Target, a DUF4031 domain-containing protein from Mycolicibacterium: MTVYVDDMRLPVRTGQHEVHWSQLLADSEIELHVFAARLGLGRHSARELESPIAHYEVNETMRRKALAAGAVAIGYLSPERAELIRRRRAATHVPVDSRVAAAIARTRSVDAQTG

Starting nanobody (VHH): QVQLVESGGGLVQAGGSLRLSCAASGSISKLYVMGWYRQAPGKERELVAAIMSSGRTNYADSVKGRFTISRDNAKNTVYLQMNSLKPEDTAVYYCNFESFLLVDGRLRQGEYWGKGTPVTVSS

The predicted pose of the binder on its target:
């Protein structure tokens, strides 16, 4: 039972300001929401709920707070993060993730059968 | 819509080299991560290499020192130079691009995959 914070640090500019966003994830969505509430994160920071990639967006200040509160650092490009997402996808037990796979297949330019 | 076009795969002898490239066609801006995954028969798809817009990279342990990833942000193109190839590198290689767009103050993630390009390394 673990909550993770990655190091994505996506730079986003709005006007003159730049924020570096990372993702807070967990082994389960319930753990994620409980941990986020402890940090004061509201639901408007939550993304992709009810999916294997459910997470909260955190800026650098909140990322440090998450680590201090016991979140485990995980690399955005790490095999460990990929494995977490795979475990979450398998837990949905099915073809629900086929819709994600179908979206991925759409971007692969796979030549669909006619009809 | 957006299509990812891979090239450079094929058959090569062990010890040889190949260079894969993948370019986005269509209107994509602000690609944050570009990368390569591979899937051998009967195995799960695994990360091979990825590069962020900052230049930060990561490589699977099995390819470190042999493979080099690079990107051309102006062309939305990622490259994978594969040297010292081994039969264990035989797989279908897929490129993967991630983008993020701010919509109504919220980040929306776009994820794009190529169709895959086969690489066969014969002994």

The site combined a largely hydrophobic stretch of the target (M8, L10, V12 and nearby W21) with a loop bearing Y76 and L77. The nanobody's CDR3 covered the first patch, with F100 against M8 and L10, L102 against V12, and L107 against L10, V12 and W21. Its V33, A50, M52 and N58 gathered around target L77, while its E98 hydrogen-bonded to Y76. At the edges, binder R56 and E44 formed salt bridges with target D7 and R86, respectively.

Numbering runs sequentially along each chain, without an antibody scheme. All structures and binding changes here were computed from modelled interfaces, and none was measured.

The first mutant, G105D in CDR3, underperformed the starting design in silico. G105 had no steady contact with the target, and the mutant could not be placed with confidence. Glycine allows backbone angles that other residues find costly, so the loop's shape may have suffered.

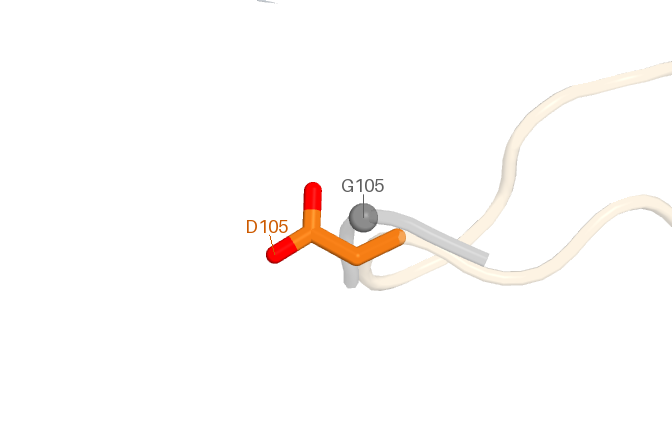
G105D, with no target residue near enough to draw; close-ups show the old side chain in gray, the new one in orange and target residues in blue. The close-ups each come from a single predicted structure, whose polar contacts are dashed; a bond that most other predictions lack is treated as absent in the text.

F100Y/G105D was also predicted to be harmful. It added a hydroxyl to the ring that had rested on target M8 and L10, and again no reliable pose emerged. Since G105D was unfavorable alone, this said little about the tyrosine.

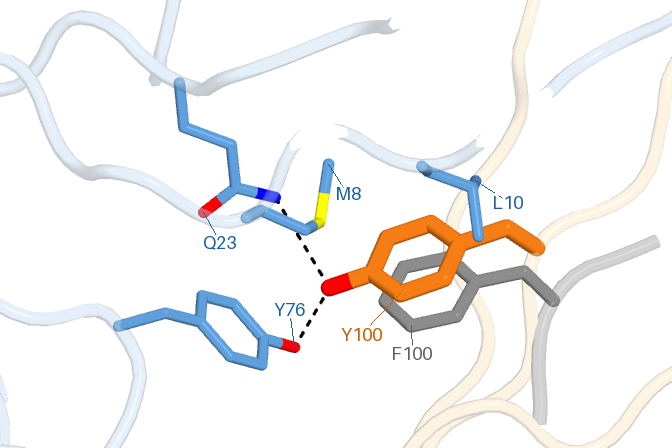
F100Y with target M8, L10, Q23 and Y76.

F100R underperformed in silico and left the binding mode uncertain. Methionine and leucine offer nothing to compensate a charged group, so arginine was plausibly a poor substitute for the ring lying against target M8 and L10.

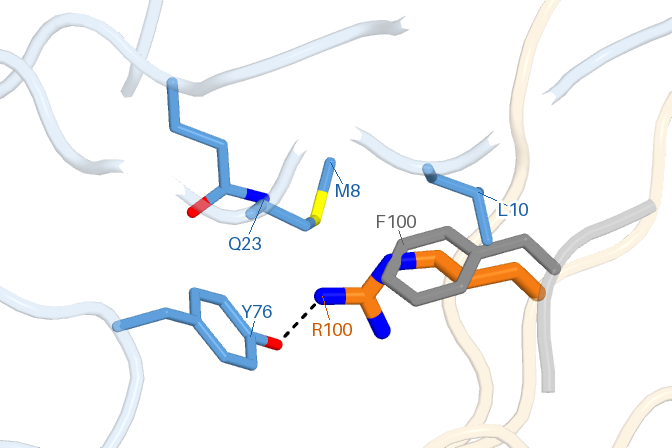
F100R with target M8, L10, Q23 and Y76.

For Y32K/Y112D, the prediction was again harmful. Y32, in CDR1, had packed against target M8 and L10 and hydrogen-bonded to the M8 backbone, whereas Y112, in CDR3, had no consistent contact. Trading an interface aromatic for a charge was the natural suspect, but the mutant's pose was unreliable and the mutations were not tested separately.

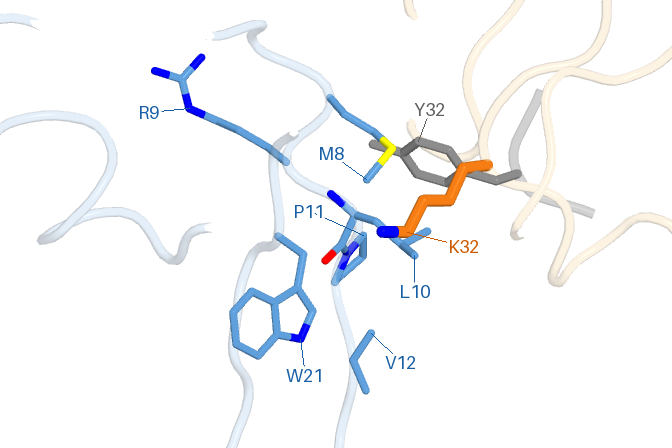
Y32K, overlaid on the earlier design's pose, with target M8, R9, L10, P11, V12 and W21.

S54D, in CDR2, outperformed the starting sequence in silico and became the working design. The serine had no stable contact, and the aspartate only grazed target P11, while binder R56 lost its salt bridge to D7. These contacts did not explain the gain.

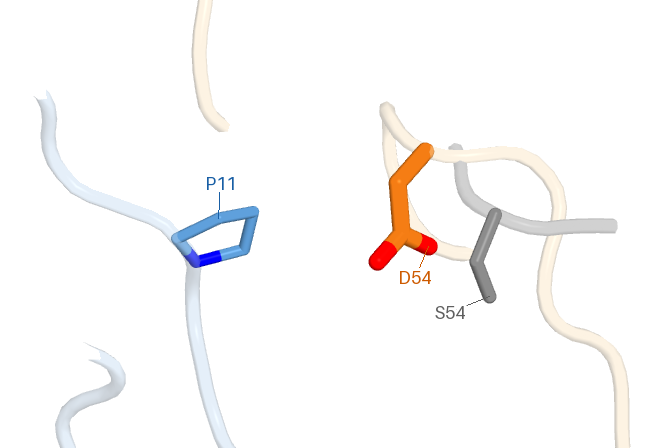
S54D beside target P11.

On that background, Q109Y was predicted to be very harmful. In the working design, this CDR3 glutamine hydrogen-bonded to target Q23 and lay against I53. With tyrosine there was no trustworthy pose, perhaps because a rigid ring could not reproduce the geometry of the flexible amide.

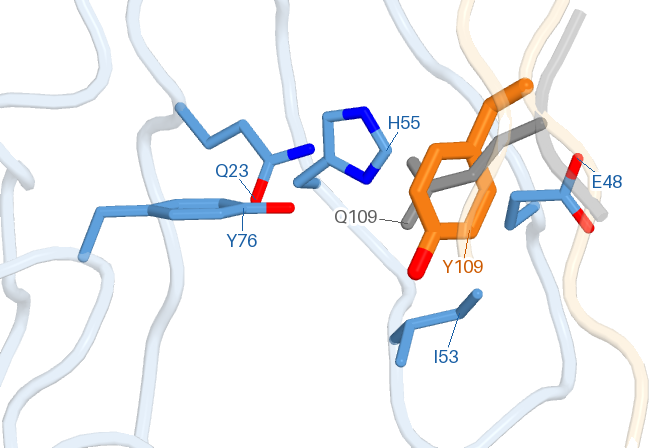
Q109Y with target Q23, E48, I53, H55 and Y76.

F100Y, now added alone, underperformed the working design in silico and could not be positioned reliably. A single hydroxyl on the ring facing target M8 and L10 was therefore enough to do damage, suggesting a preference for a fully nonpolar side chain.

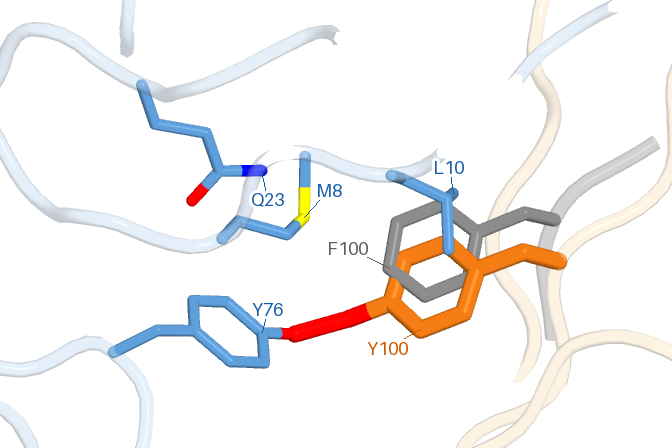
F100Y with target M8, L10, Q23 and Y76.

Y32F/N58G outperformed in silico by a wide margin. By this stage Y32 no longer held a steady contact, and neither did F32. In CDR2, N58 had packed against target L77 and hydrogen-bonded to its backbone, whereas glycine merely brushed it. Binder V33 also lost its packing with Y76, and A50 with L77. Removing the asparagine may have eased the fit around that loop, but the contacts showed only losses, and neither mutation could be credited alone. Both joined S54D in the working design.

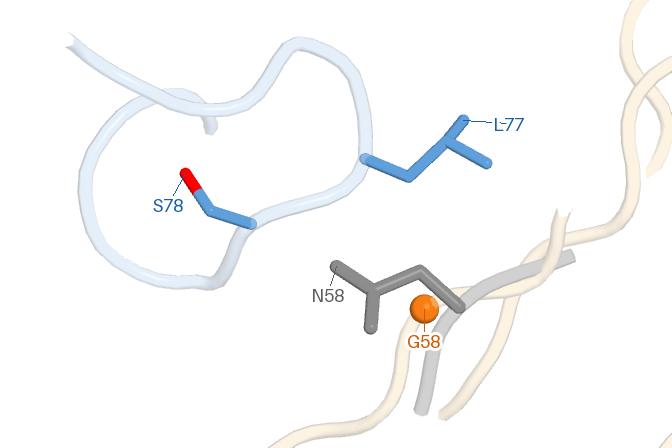
N58G with target L77 and S78.

The pair Q109Y/G110D was predicted to be harmful. Y109 still lay against target I53 but lacked the glutamine's hydrogen bond to Q23, and binder M52 came away from L77. Position 110, next along CDR3, had no regular contact as either glycine or aspartate.

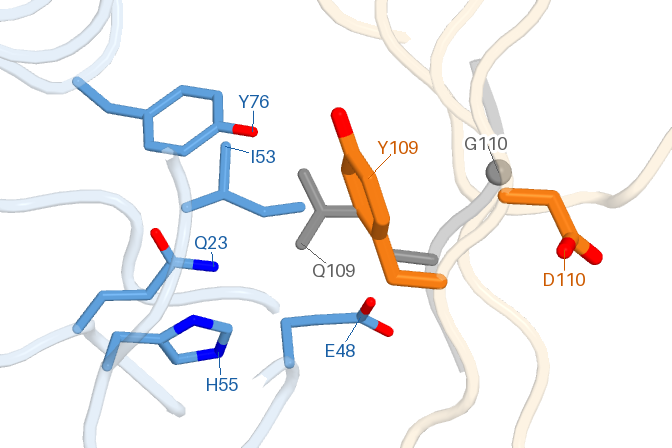
Q109Y/G110D with target Q23, E48, I53, H55 and Y76.

With F100H/Q109Y, the nanobody underperformed badly in silico. The smaller, more polar histidine kept target L10 but lost M8, which binder M52 now touched. Y109 gave up both Q23 and I53 and rested on E48 instead. Two neighboring parts of the CDR3 interface had been disturbed together.

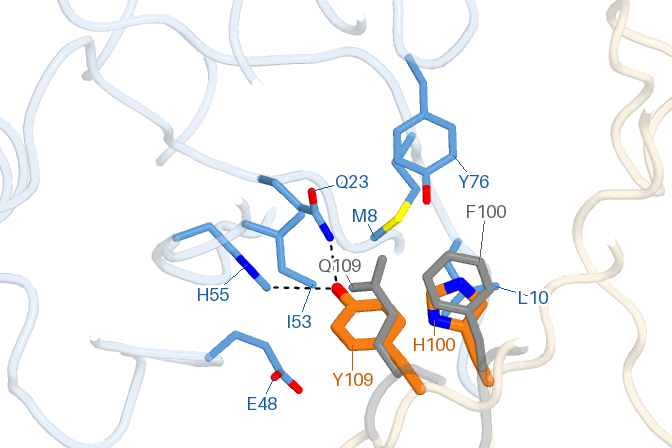
F100H/Q109Y with target M8, L10, Q23, E48, I53, H55 and Y76.

Q109Y by itself, retested on the current working design, was predicted to be harmful. The ring packed against both target E48 and I53, yet made no hydrogen bond to Q23. The extra packing apparently could not replace a well-placed polar interaction.

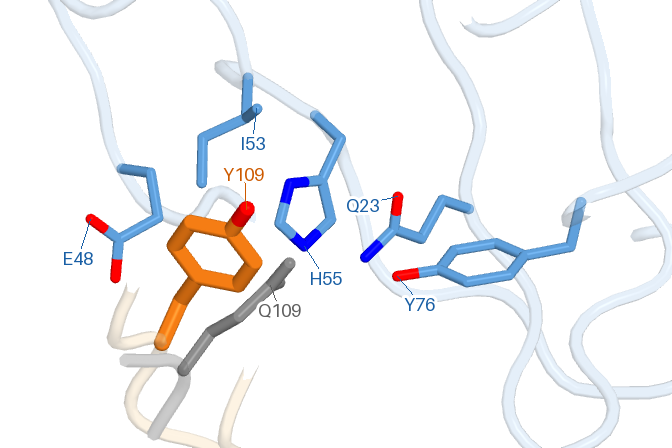
Q109Y with target Q23, E48, I53, H55 and Y76.

F100Y on this same background underperformed heavily in silico. The tyrosine retained target L10 and hydrogen-bonded to Y76, and binder V33 regained its packing on Y76. However, Y100 lost M8, and binder Q109 let go of both Q23 and I53. Accommodating the hydroxyl seemed to have come at the expense of neighboring contacts.

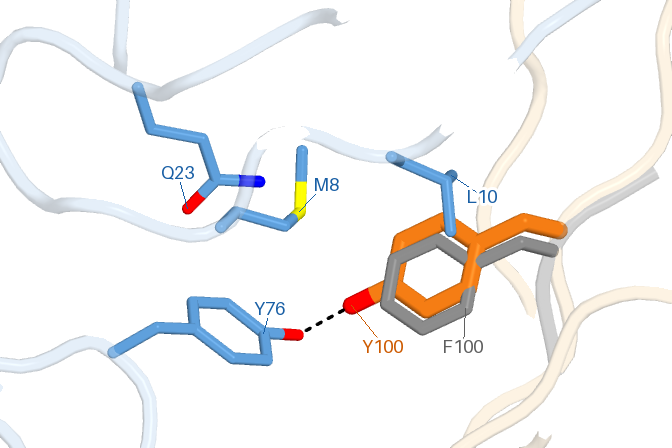
F100Y with target M8, L10, Q23 and Y76.

Combining the two as F100Y/Q109Y was predicted to be harmful, though less so than F100Y alone. Here Y100 kept target M8 and L10 and hydrogen-bonded to Q23, while Y109 packed against E48 and I53 without the glutamine's bond. The penalties did not simply add, suggesting that the positions influenced each other. Even with its packing preserved, the tyrosine pair did not match phenylalanine and glutamine.

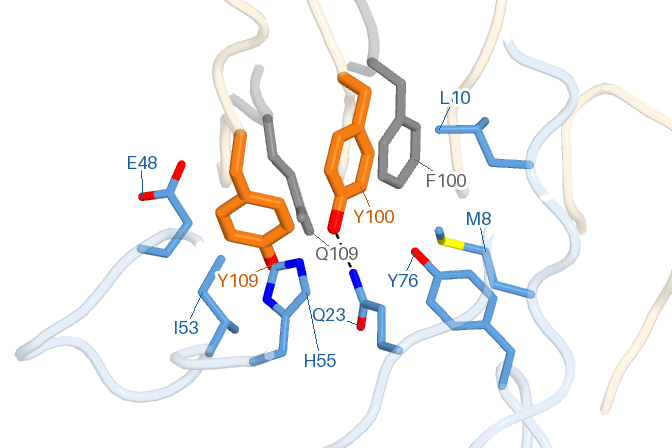
F100Y/Q109Y with target M8, L10, Q23, E48, I53, H55 and Y76.

In CDR1, L31G was predicted to be severely harmful. The leucine had rested on target L10, which glycine could not reach. Further away, the binder's framework L47 lost target A82 and its Q109 lost I53, so removing this side chain may have changed how the whole nanobody sat.

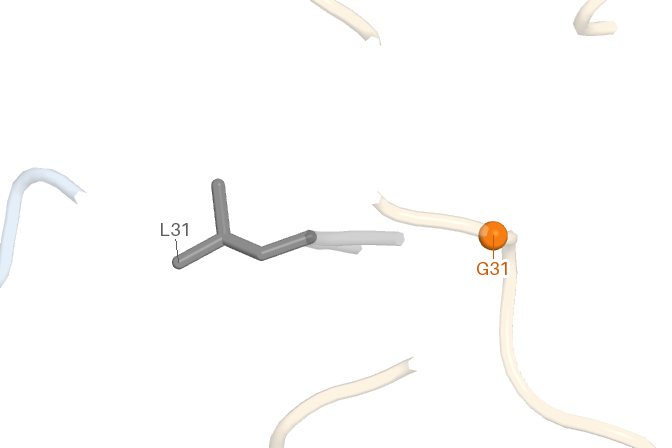
L31G, with the old binder overlaid on the new pose and no target residue near enough to draw.

A50Y, at the start of CDR2, underperformed sharply in silico. The alanine had only skimmed target L77, and the mutant yielded no dependable pose. The likeliest reading was that a tyrosine did not fit beside that leucine: a light contact need not mean spare room.

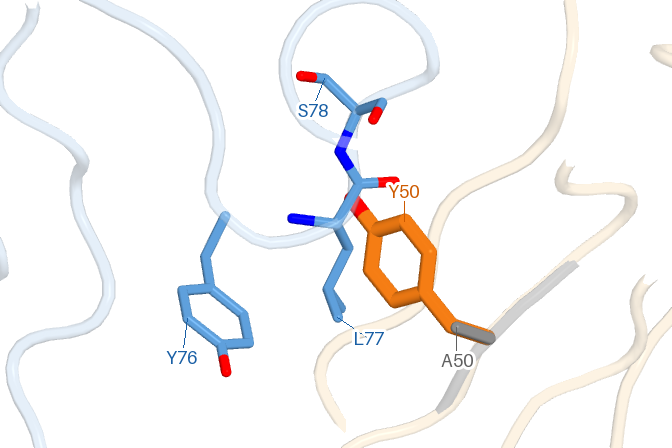
A50Y, overlaid on the earlier design's pose, with target Y76, L77 and S78.

The CDR3 charge reversal R108E was predicted to be harmful. The arginine had no persistent contact, but the glutamate sat close to target E48. Repulsion between the carboxylates probably outweighed the backbone hydrogen bond that binder L107 gained with target R47.

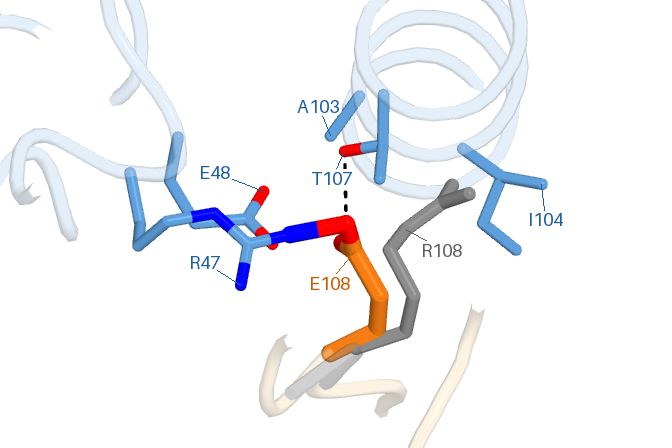
R108E, with the old binder overlaid on the new pose, near target R47, E48, A103, I104 and T107.

L31R was predicted to be helpful and entered the working design. Leucine's packing on target L10 gave way to a hydrogen bond from the arginine to the backbone of P11. Proline has no amide hydrogen but does offer a carbonyl, a good partner for a guanidinium group. Taken with the glycine result, this suggested that position 31 needed a side chain reaching this strand, with the hydrogen bond preferred to the leucine contact.

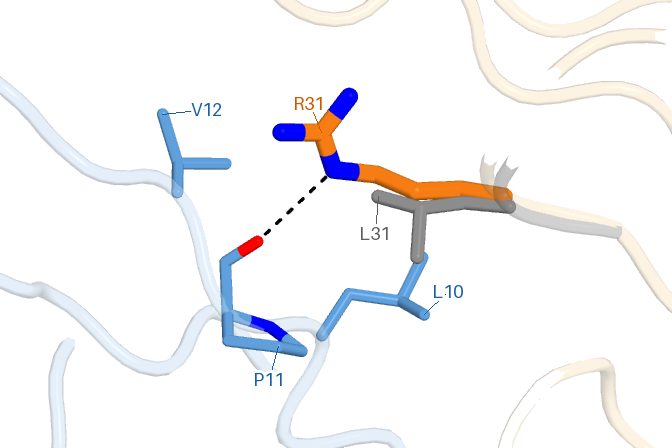
L31R with target L10, P11 and V12.

V33F/R56K underperformed by a large margin in silico, and its pose remained unresolved. V33, in CDR1, had packed against target L77, while R56, in CDR2, had hydrogen-bonded to the backbone of D7 and M8. Phenylalanine might have crowded L77, and lysine keeps the charge but lacks arginine's broad array of donors. Either could have been responsible.

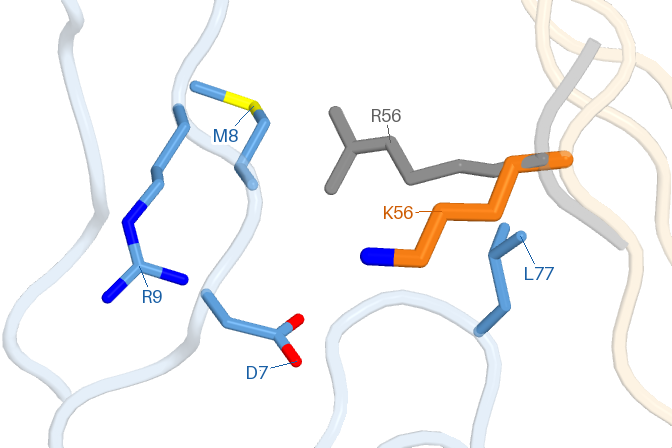
R56K with target D7, M8, R9 and L77.

The best design overall thus carried L31R/Y32F/S54D/N58G. It far outperformed the starting nanobody in silico, and its interface was predicted with confidence.

Final sequence: QVQLVESGGGLVQAGGSLRLSCAASGSISKRFVMGWYRQAPGKERELVAAIMSDGRTGYADSVKGRFTISRDNAKNTVYLQMNSLKPEDTAVYYCNFESFLLVDGRLRQGEYWGKGTPVTVSS

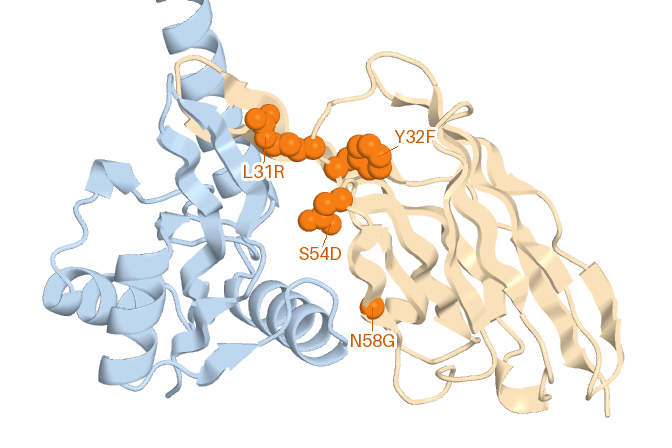
The final complex, with the target in pale blue, the binder in pale orange and side chains that differ from the start as orange spheres.

For this target, the predictions favored a nonpolar core bordered by well-placed hydrogen bonds. Binder F100 covered target M8 and L10, and every mutant with a more polar residue there did worse. Binder L102 and L107 extended that hydrophobic surface over V12 and W21, while V33 and M52 packed on the Y76/L77 loop. Around the core, the models favored glutamine at binder position 109, bonding to target Q23 and Y76, and arginine at 31, reaching the P11 backbone. Binder R56 held the D7/M8 backbone, E98 bonded to Y76, and framework E44 and L47 rested on target R86 and A82. Of these, E44, L47, M52, E98, L102 and L107 were never varied, so their importance rested on contacts alone.

The predictions also favored aspartate at binder position 54 and the F32/G58 pair, for reasons the contacts left unclear. They argued against a bulky ring at 50 beside target L77, tyrosine at 109, an acid at 108 near target E48, aspartate in place of G105, and removal of the side chain at 31. The V33F/R56K combination was likewise disfavored. Two like-charge pairs remained untested, binder D61 near target E80 and binder R106 near target R47, and any change there would need judging on the whole interface, since gaining a contact did not reliably improve predicted binding.